A binder for this site has to suit a surface where aromatic rings lie among both positive and negative charges. It must cover the rings while giving nearby polar groups acceptable partners. The target is a bacterial cold shock domain (CSD) protein, and the binder is an antibody Fv.

Target sequence: MAKMTGTVKWFSARRGYGFISDETEKDYFVHFSEIQTEGFRTLKPGQQVTFEAAEDEQGRELAKEVYPEDAVAEEEELGTSEAGL

Starting binder: VH: QVQLQQPGAELVKPGASVKLSCKASGYDFTDEHLHWVKQRPGRGLEWIGRIIPELGYIAYNEKFKSKATLTVDKPSSTAYMALSSLTSADSAVYYCARLGYNVLNPEDYWGQGTTLTVSS VL: QAVVTQESALTTSPGETVTLTCRSSTGAGANGGLFNWVQEKPDHLFTGLIGGTSNRVPGVPARFSGSLIGDKAALTITGGQTEDEAIYFCALDHKETDVFGGGTKLTVL

All structures and effects on binding here are computed estimates, not measurements. Binder residues are marked heavy or light and numbered sequentially along each chain; unmarked residues are the target's. Each round is compared with the baseline, the best design up to that point.

## Round 1: light 96

Would the binder bind better or worse after changing light E to P at position 96? Better, by prediction, so the change carries forward.

The glutamate rests against H31 and makes a backbone hydrogen bond to S33, but sits near the negative E34. Proline holds no steady contact. The pose shifts, bringing heavy R50 against H31 and light K95 against S33. Relief of charge repulsion may outweigh the lost contacts.

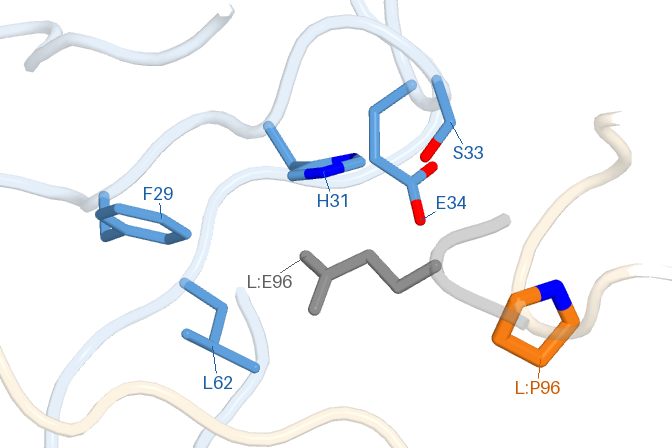
Light E to P at position 96 near target H31, S33 and E34, with the old side chain gray, the new one orange and target residues blue. Here and below, any dashes link polar atoms that lie close in one sampled model; some don't hold up in repeat predictions, and the text doesn't count them.

## Round 2: heavy 54 and 56, light 93

Does changing heavy E to Y at position 54, heavy G to A at 56 and light D to L at 93 compromise binding? No, it is a predicted improvement, and all three join the baseline.

Heavy E54 only grazes R15 and Y17, whereas tyrosine lies against Y17, plausibly a good pairing of rings. Heavy A56 keeps the backbone hydrogen bond to R60. Light 93 gives up contact with F32 and a salt bridge to R41. No single change can take the credit.

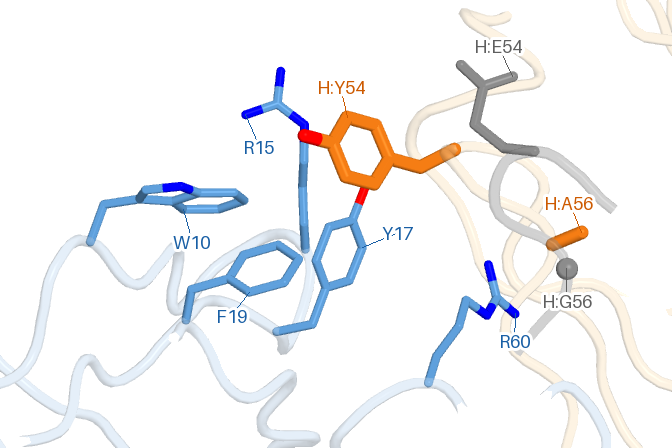
Heavy E to Y at position 54 and G to A at 56, near target R15, Y17 and R60.

## Round 3: heavy 55, 56 and 104

Is binding lost with heavy L to I at position 55, A to P at 56 and L to E at 104? Yes, predicted binding declines.

Heavy I55 adds contact with F19, F29 and R60, but proline, which has no backbone NH, loses heavy 56's hydrogen bond to R60. Heavy E104 still meets A13, R14 and F40, placing a charge beside nonpolar groups. Any of these could contribute.

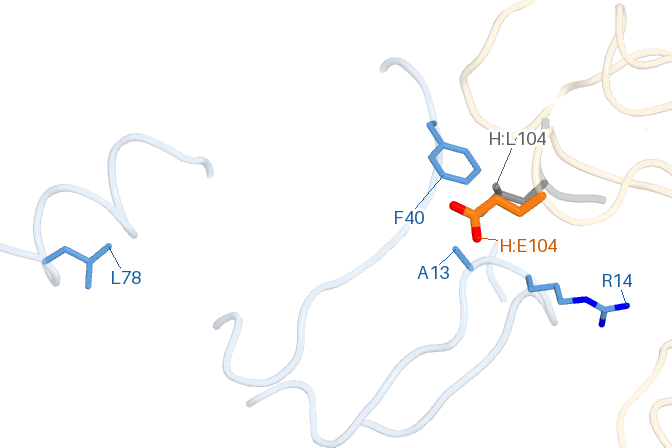
Heavy L to E at position 104, near target A13, R14 and F40.

## Round 4: heavy 55

Which way does affinity move with heavy L to I at position 55 alone? Downward, in the model.

Isoleucine keeps the backbone bond to R60 and adds packing against F29 and R60. However, heavy Y57 trades R60 for H31, and heavy R50 leaves H31, as in round 3. Branching close to the backbone may unsettle these neighbours.

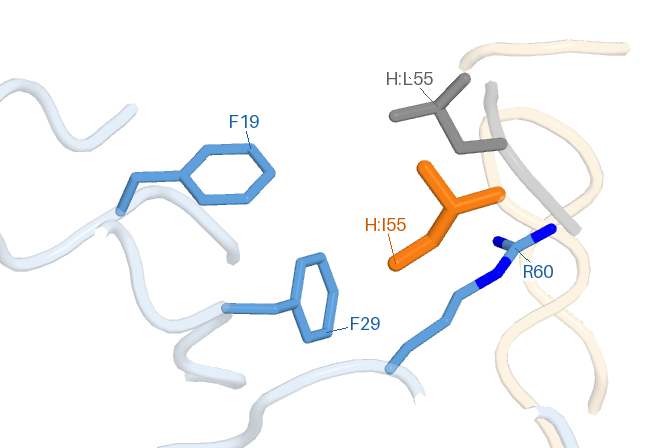
Heavy L to I at position 55, near target F19, F29 and R60.

## Round 5: heavy 33, light 29

Following heavy H to D at position 33 and light G to S at 29, how does the binder compare with the baseline? It is predicted to bind far worse.

Aspartate keeps the hydrogen bond to H31 but loses the histidine's packing there. The pose shifts, and heavy D31 and Y101 stop packing against R15. Light 29 has no steady contact either way, making the missing ring the likelier cause.

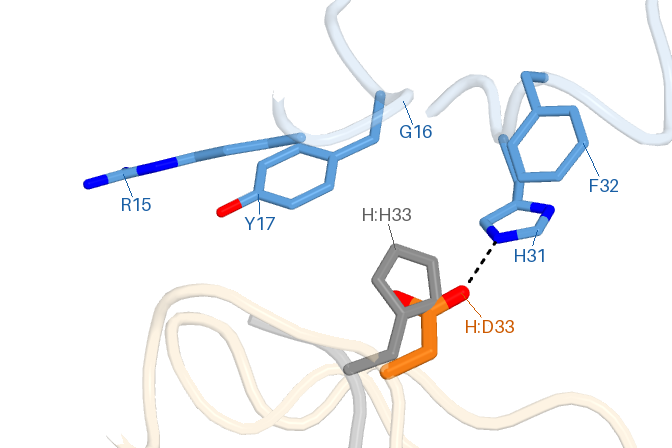
Heavy H to D at position 33, near target H31 and F32.

## Round 6: heavy 31 and 57, light 32

Does binding go down after heavy D to N at position 31, heavy Y to W at 57 and light G to R at 32? No, it is expected to stay level, and the baseline stands.

Heavy N31 trades the R15 salt bridge for hydrogen bonds to Y17. Heavy W57 adds F19 to its contacts with F29, R60 and L62. Light R32 hydrogen-bonds to Q36 and, through backbone, to R41. Gains and losses may cancel.

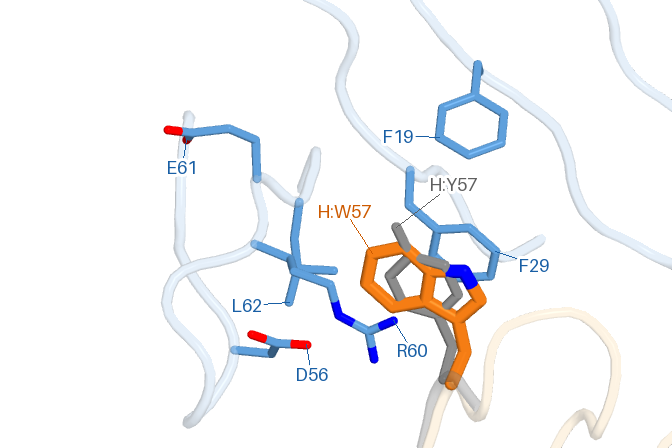
Heavy Y to W at position 57, near target F19, F29, R60 and L62.

## Round 7: light 30

Would binding be better or worse after light A to I at position 30? Neither; the prediction is similar, and alanine stays.

Alanine only brushes E38, and isoleucine finds no steady partner, so its bulk seems to go unused. Heavy Y101 loses its packing against R15 without evident cost.

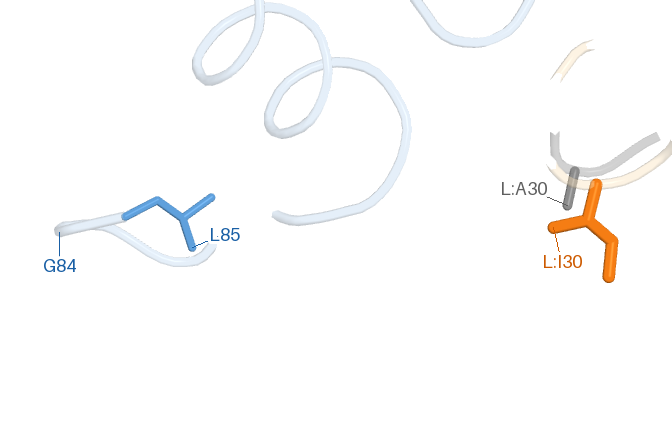
Light A to I at position 30, near target G84 and L85.

## Round 8: heavy 103, light 29 and 95

Does changing heavy V to I at position 103, light G to H at 29 and light K to L at 95 compromise binding? Yes, according to the prediction.

Light L95 still touches S33 but cannot form lysine's salt bridge to E65. Heavy 103 only skims F40 and light 29 has no steady contact, before or after. The lost charge pair is the leading suspect.

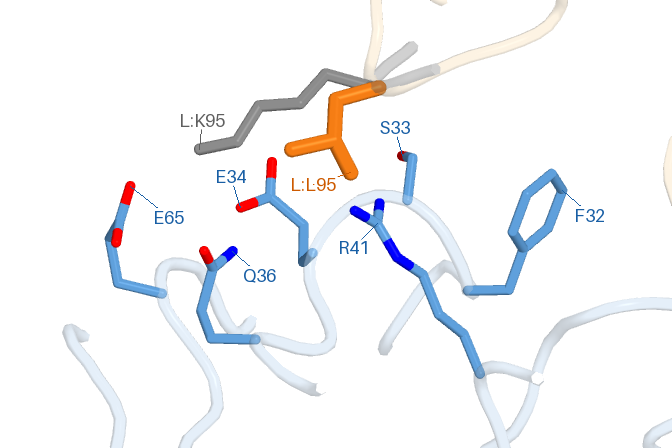
Light K to L at position 95, near target S33, E34 and E65.

## Round 9: heavy 52, 102 and 105

Is binding lost with heavy I to F at position 52, N to L at 102 and N to W at 105? Yes, predicted binding falls sharply.

The variant has no reliable pose. In the baseline, heavy I52 lies against Y17, while heavy N102 and N105 hydrogen-bond to the backbone of A13 and R14. Losing those amides or crowding the interface could be responsible.

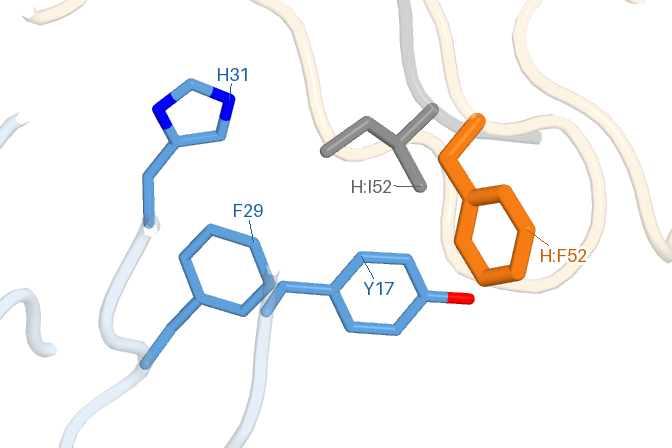
Heavy I to F at position 52, laid onto the earlier pose near target Y17, F29 and H31.

## Round 10: heavy 57 and 102

Which way does affinity move with heavy Y to R at position 57 and N to R at 102? Steeply downward, by prediction.

The model cannot place this variant with confidence. Heavy Y57 had covered F29, R60 and L62, and heavy N102 had met A13 and F40. Long, positive side chains may suit this arginine-bearing surface poorly, though neither change is tested alone.

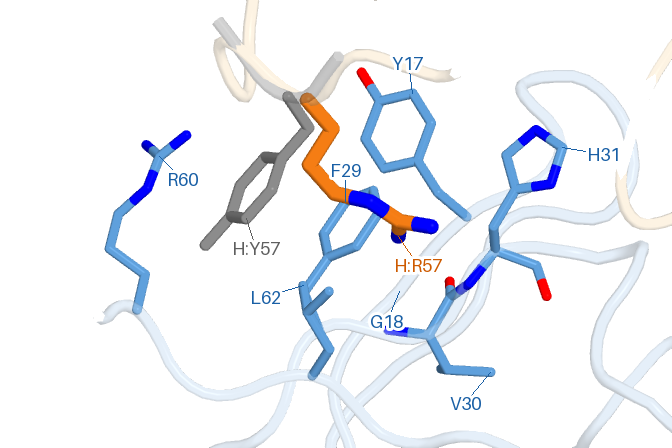
Heavy Y to R at position 57, laid onto the earlier pose near target F29, R60 and L62.

## Round 11: heavy 50 and 104

Following heavy R to K at position 50 and L to Q at 104, how does the binder compare? Its computed binding is far worse than the baseline's.

No dependable pose emerges to explain why. The changes remove an arginine lying against H31 and put a polar group where leucine covered A13, R14 and F40.

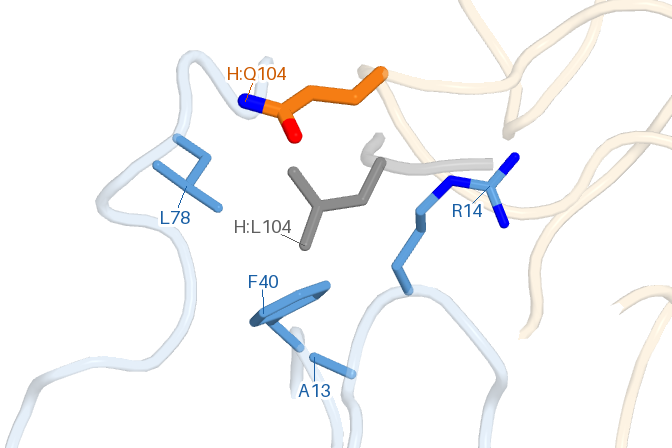
Heavy L to Q at position 104, laid onto the earlier pose near target A13, R14 and F40.

## Round 12: heavy 98

Does binding go down after heavy R to Q at position 98? Yes, the predicted drop is large.

Glutamine removes a like charge near R14 but makes no steady contact. The pose shifts: heavy E32 gains a salt bridge to R15, while heavy Y101 loses its packing on R15 and its hydrogen bonds to the R14 and R15 backbone. The arginine may support its own loop, so apparent repulsion can mislead.

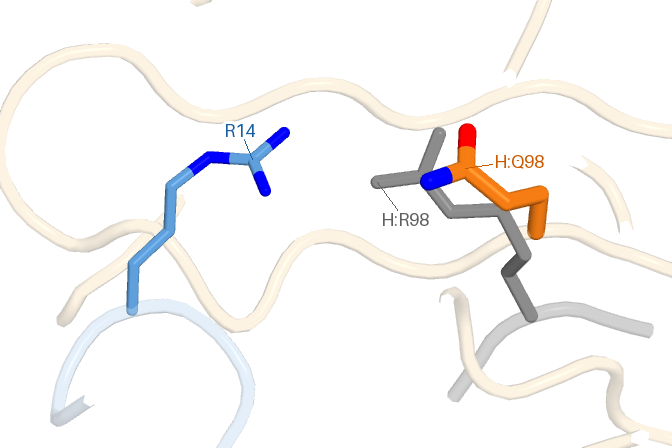
Heavy R to Q at position 98, near target R14.

## Round 13: heavy 101, light 32

Would binding be better or worse after heavy Y to F at position 101 and light G to L at 32? Better, the model suggests, and both changes enter the baseline.

Heavy F101 stays against R15, G16 and F32 without tyrosine's hydrogen bonds to the target backbone, which therefore seem dispensable. Light 32 goes from grazing G39 and R41 to a backbone hydrogen bond with R41. Either change could supply the gain.

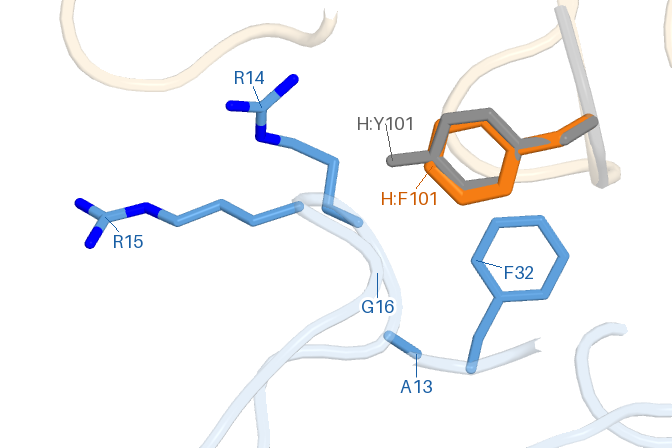
Heavy Y to F at position 101, near target R14, R15, G16 and F32.

## Round 14: heavy 50

Does heavy R to K at position 50 alone compromise binding? Yes, the predicted loss is severe.

Lysine still touches H31 and adds a hydrogen bond, but heavy H33 loses its own bond to H31 and heavy Y57 leaves R60. Arginine's flat end group may organize this cluster in a way charge alone cannot. This change could also explain round 11.

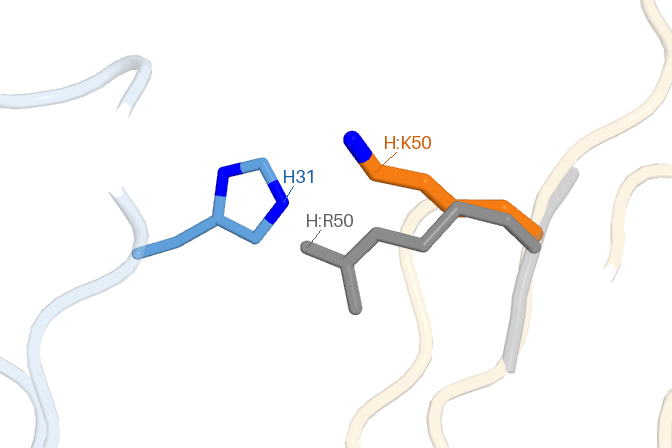
Heavy R to K at position 50, near target H31.

## Round 15: heavy 56, light 34 and 54

Is binding lost with heavy A to S at position 56, light L to I at 34 and light S to R at 54? No, it is preserved in the model, and the baseline stands.

Heavy S56 keeps the backbone bond to R60, and light 54 remains without a steady partner. Light I34 gains contact with F32, to no net benefit.

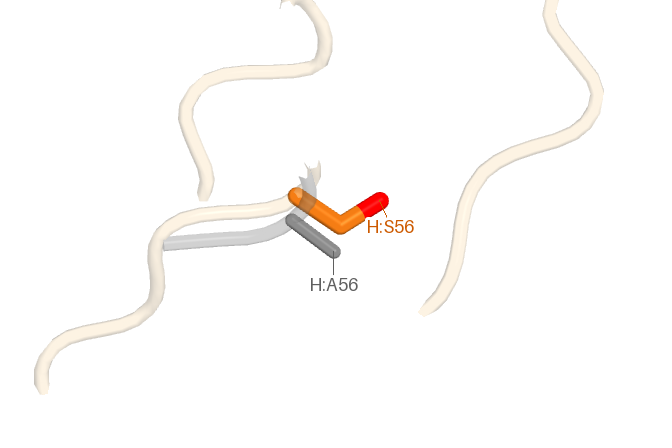
Heavy A to S at position 56, with no target residue close enough to draw.

## Round 16: heavy 104, light 57

Which way does affinity move with heavy L to F at position 104 and light V to I at 57? It is predicted to stay put, and neither change is kept.

Heavy F104 holds A13 and R14 while swapping F40 for G79, perhaps an even trade. Light 57 makes no steady contact in either form.

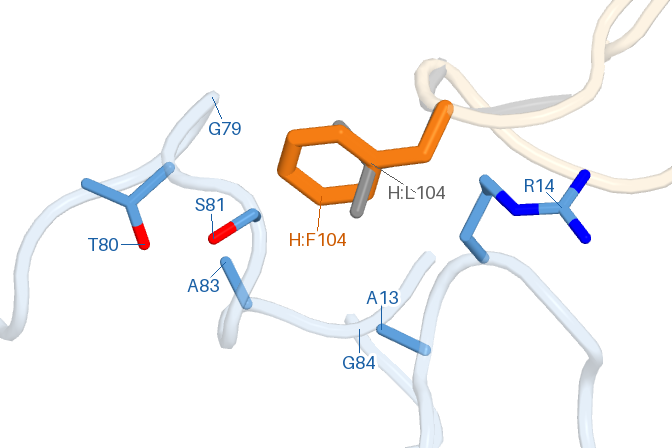
Heavy L to F at position 104, near target A13, R14 and G79.

## Round 17: heavy 104

Following heavy L to F at position 104 alone, how does the binder compare? It is expected to bind comparably, so leucine remains.

Both side chains cover A13, R14 and F40, suggesting that either nonpolar shape serves.

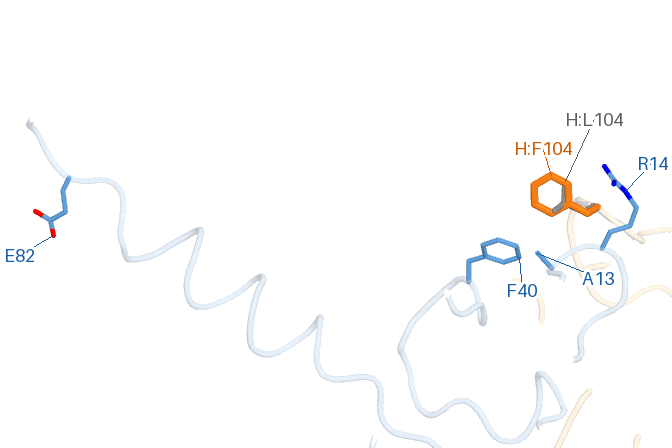
Heavy L to F at position 104, near target A13, R14 and F40.

## Round 18: heavy 54 and 104

Does binding go down after heavy Y to E at position 54 and L to F at 104? Yes, modelled binding weakens.

Heavy F104 keeps leucine's contacts, but heavy E54 scarcely reaches Y17, and heavy D31 loses its packing on R15 and backbone bond to Y17. Since heavy F104 alone is neutral, the lost tyrosine is the probable cause, supporting its role in round 2.

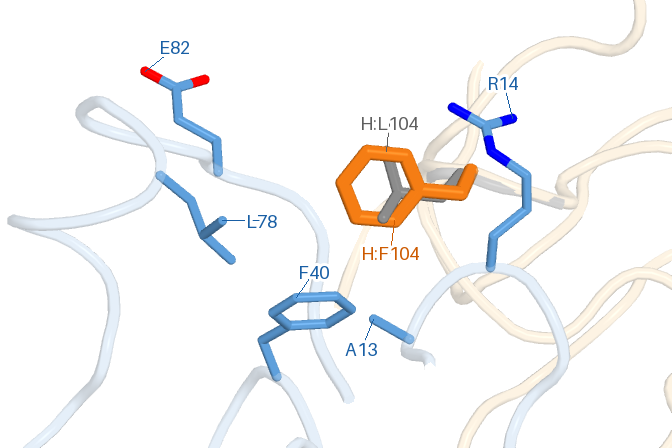
Heavy L to F at position 104, near target A13, R14, F40 and L78.

## What this target wants

The best design comes from round 13 and is predicted to bind far better than the start, with a confidently modelled interface. It carries heavy Y54, A56 and F101 and light L32, L93 and P96.

Final binder: VH: QVQLQQPGAELVKPGASVKLSCKASGYDFTDEHLHWVKQRPGRGLEWIGRIIPYLAYIAYNEKFKSKATLTVDKPSSTAYMALSSLTSADSAVYYCARLGFNVLNPEDYWGQGTTLTVSS VL: QAVVTQESALTTSPGETVTLTCRSSTGAGANLGLFNWVQEKPDHLFTGLIGGTSNRVPGVPARFSGSLIGDKAALTITGGQTEDEAIYFCALLHKPTDVFGGGTKLTVL

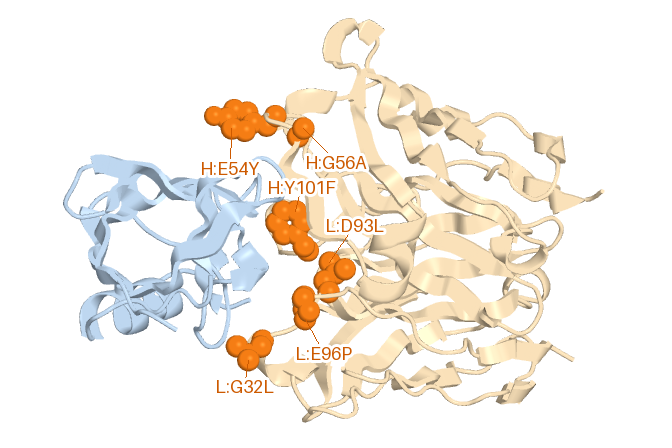
The final complex, with the target pale blue, the binder pale orange and side chains that differ from the start as orange spheres.

The predictions favor rings at heavy 54 against Y17, heavy 57 against F29, R60 and L62, and heavy 101 against G16 and F32. Around H31 they favor heavy H33 and, specifically, arginine at heavy 50. Heavy 104 accepts leucine or phenylalanine, while heavy 55 prefers leucine to isoleucine.

Charge pairs frame this core: heavy D31 with R15, heavy E32 with R14, and light K95 with E34 and E65. Heavy N102 and N105 supply amides to the target backbone, though their worth is never isolated.

The predictions argue against an acid at light 96 beside E34, proline's loss of the backbone bond at heavy 56 (a suspect only), and swapping heavy R98 for glutamine merely because it sits near a like charge.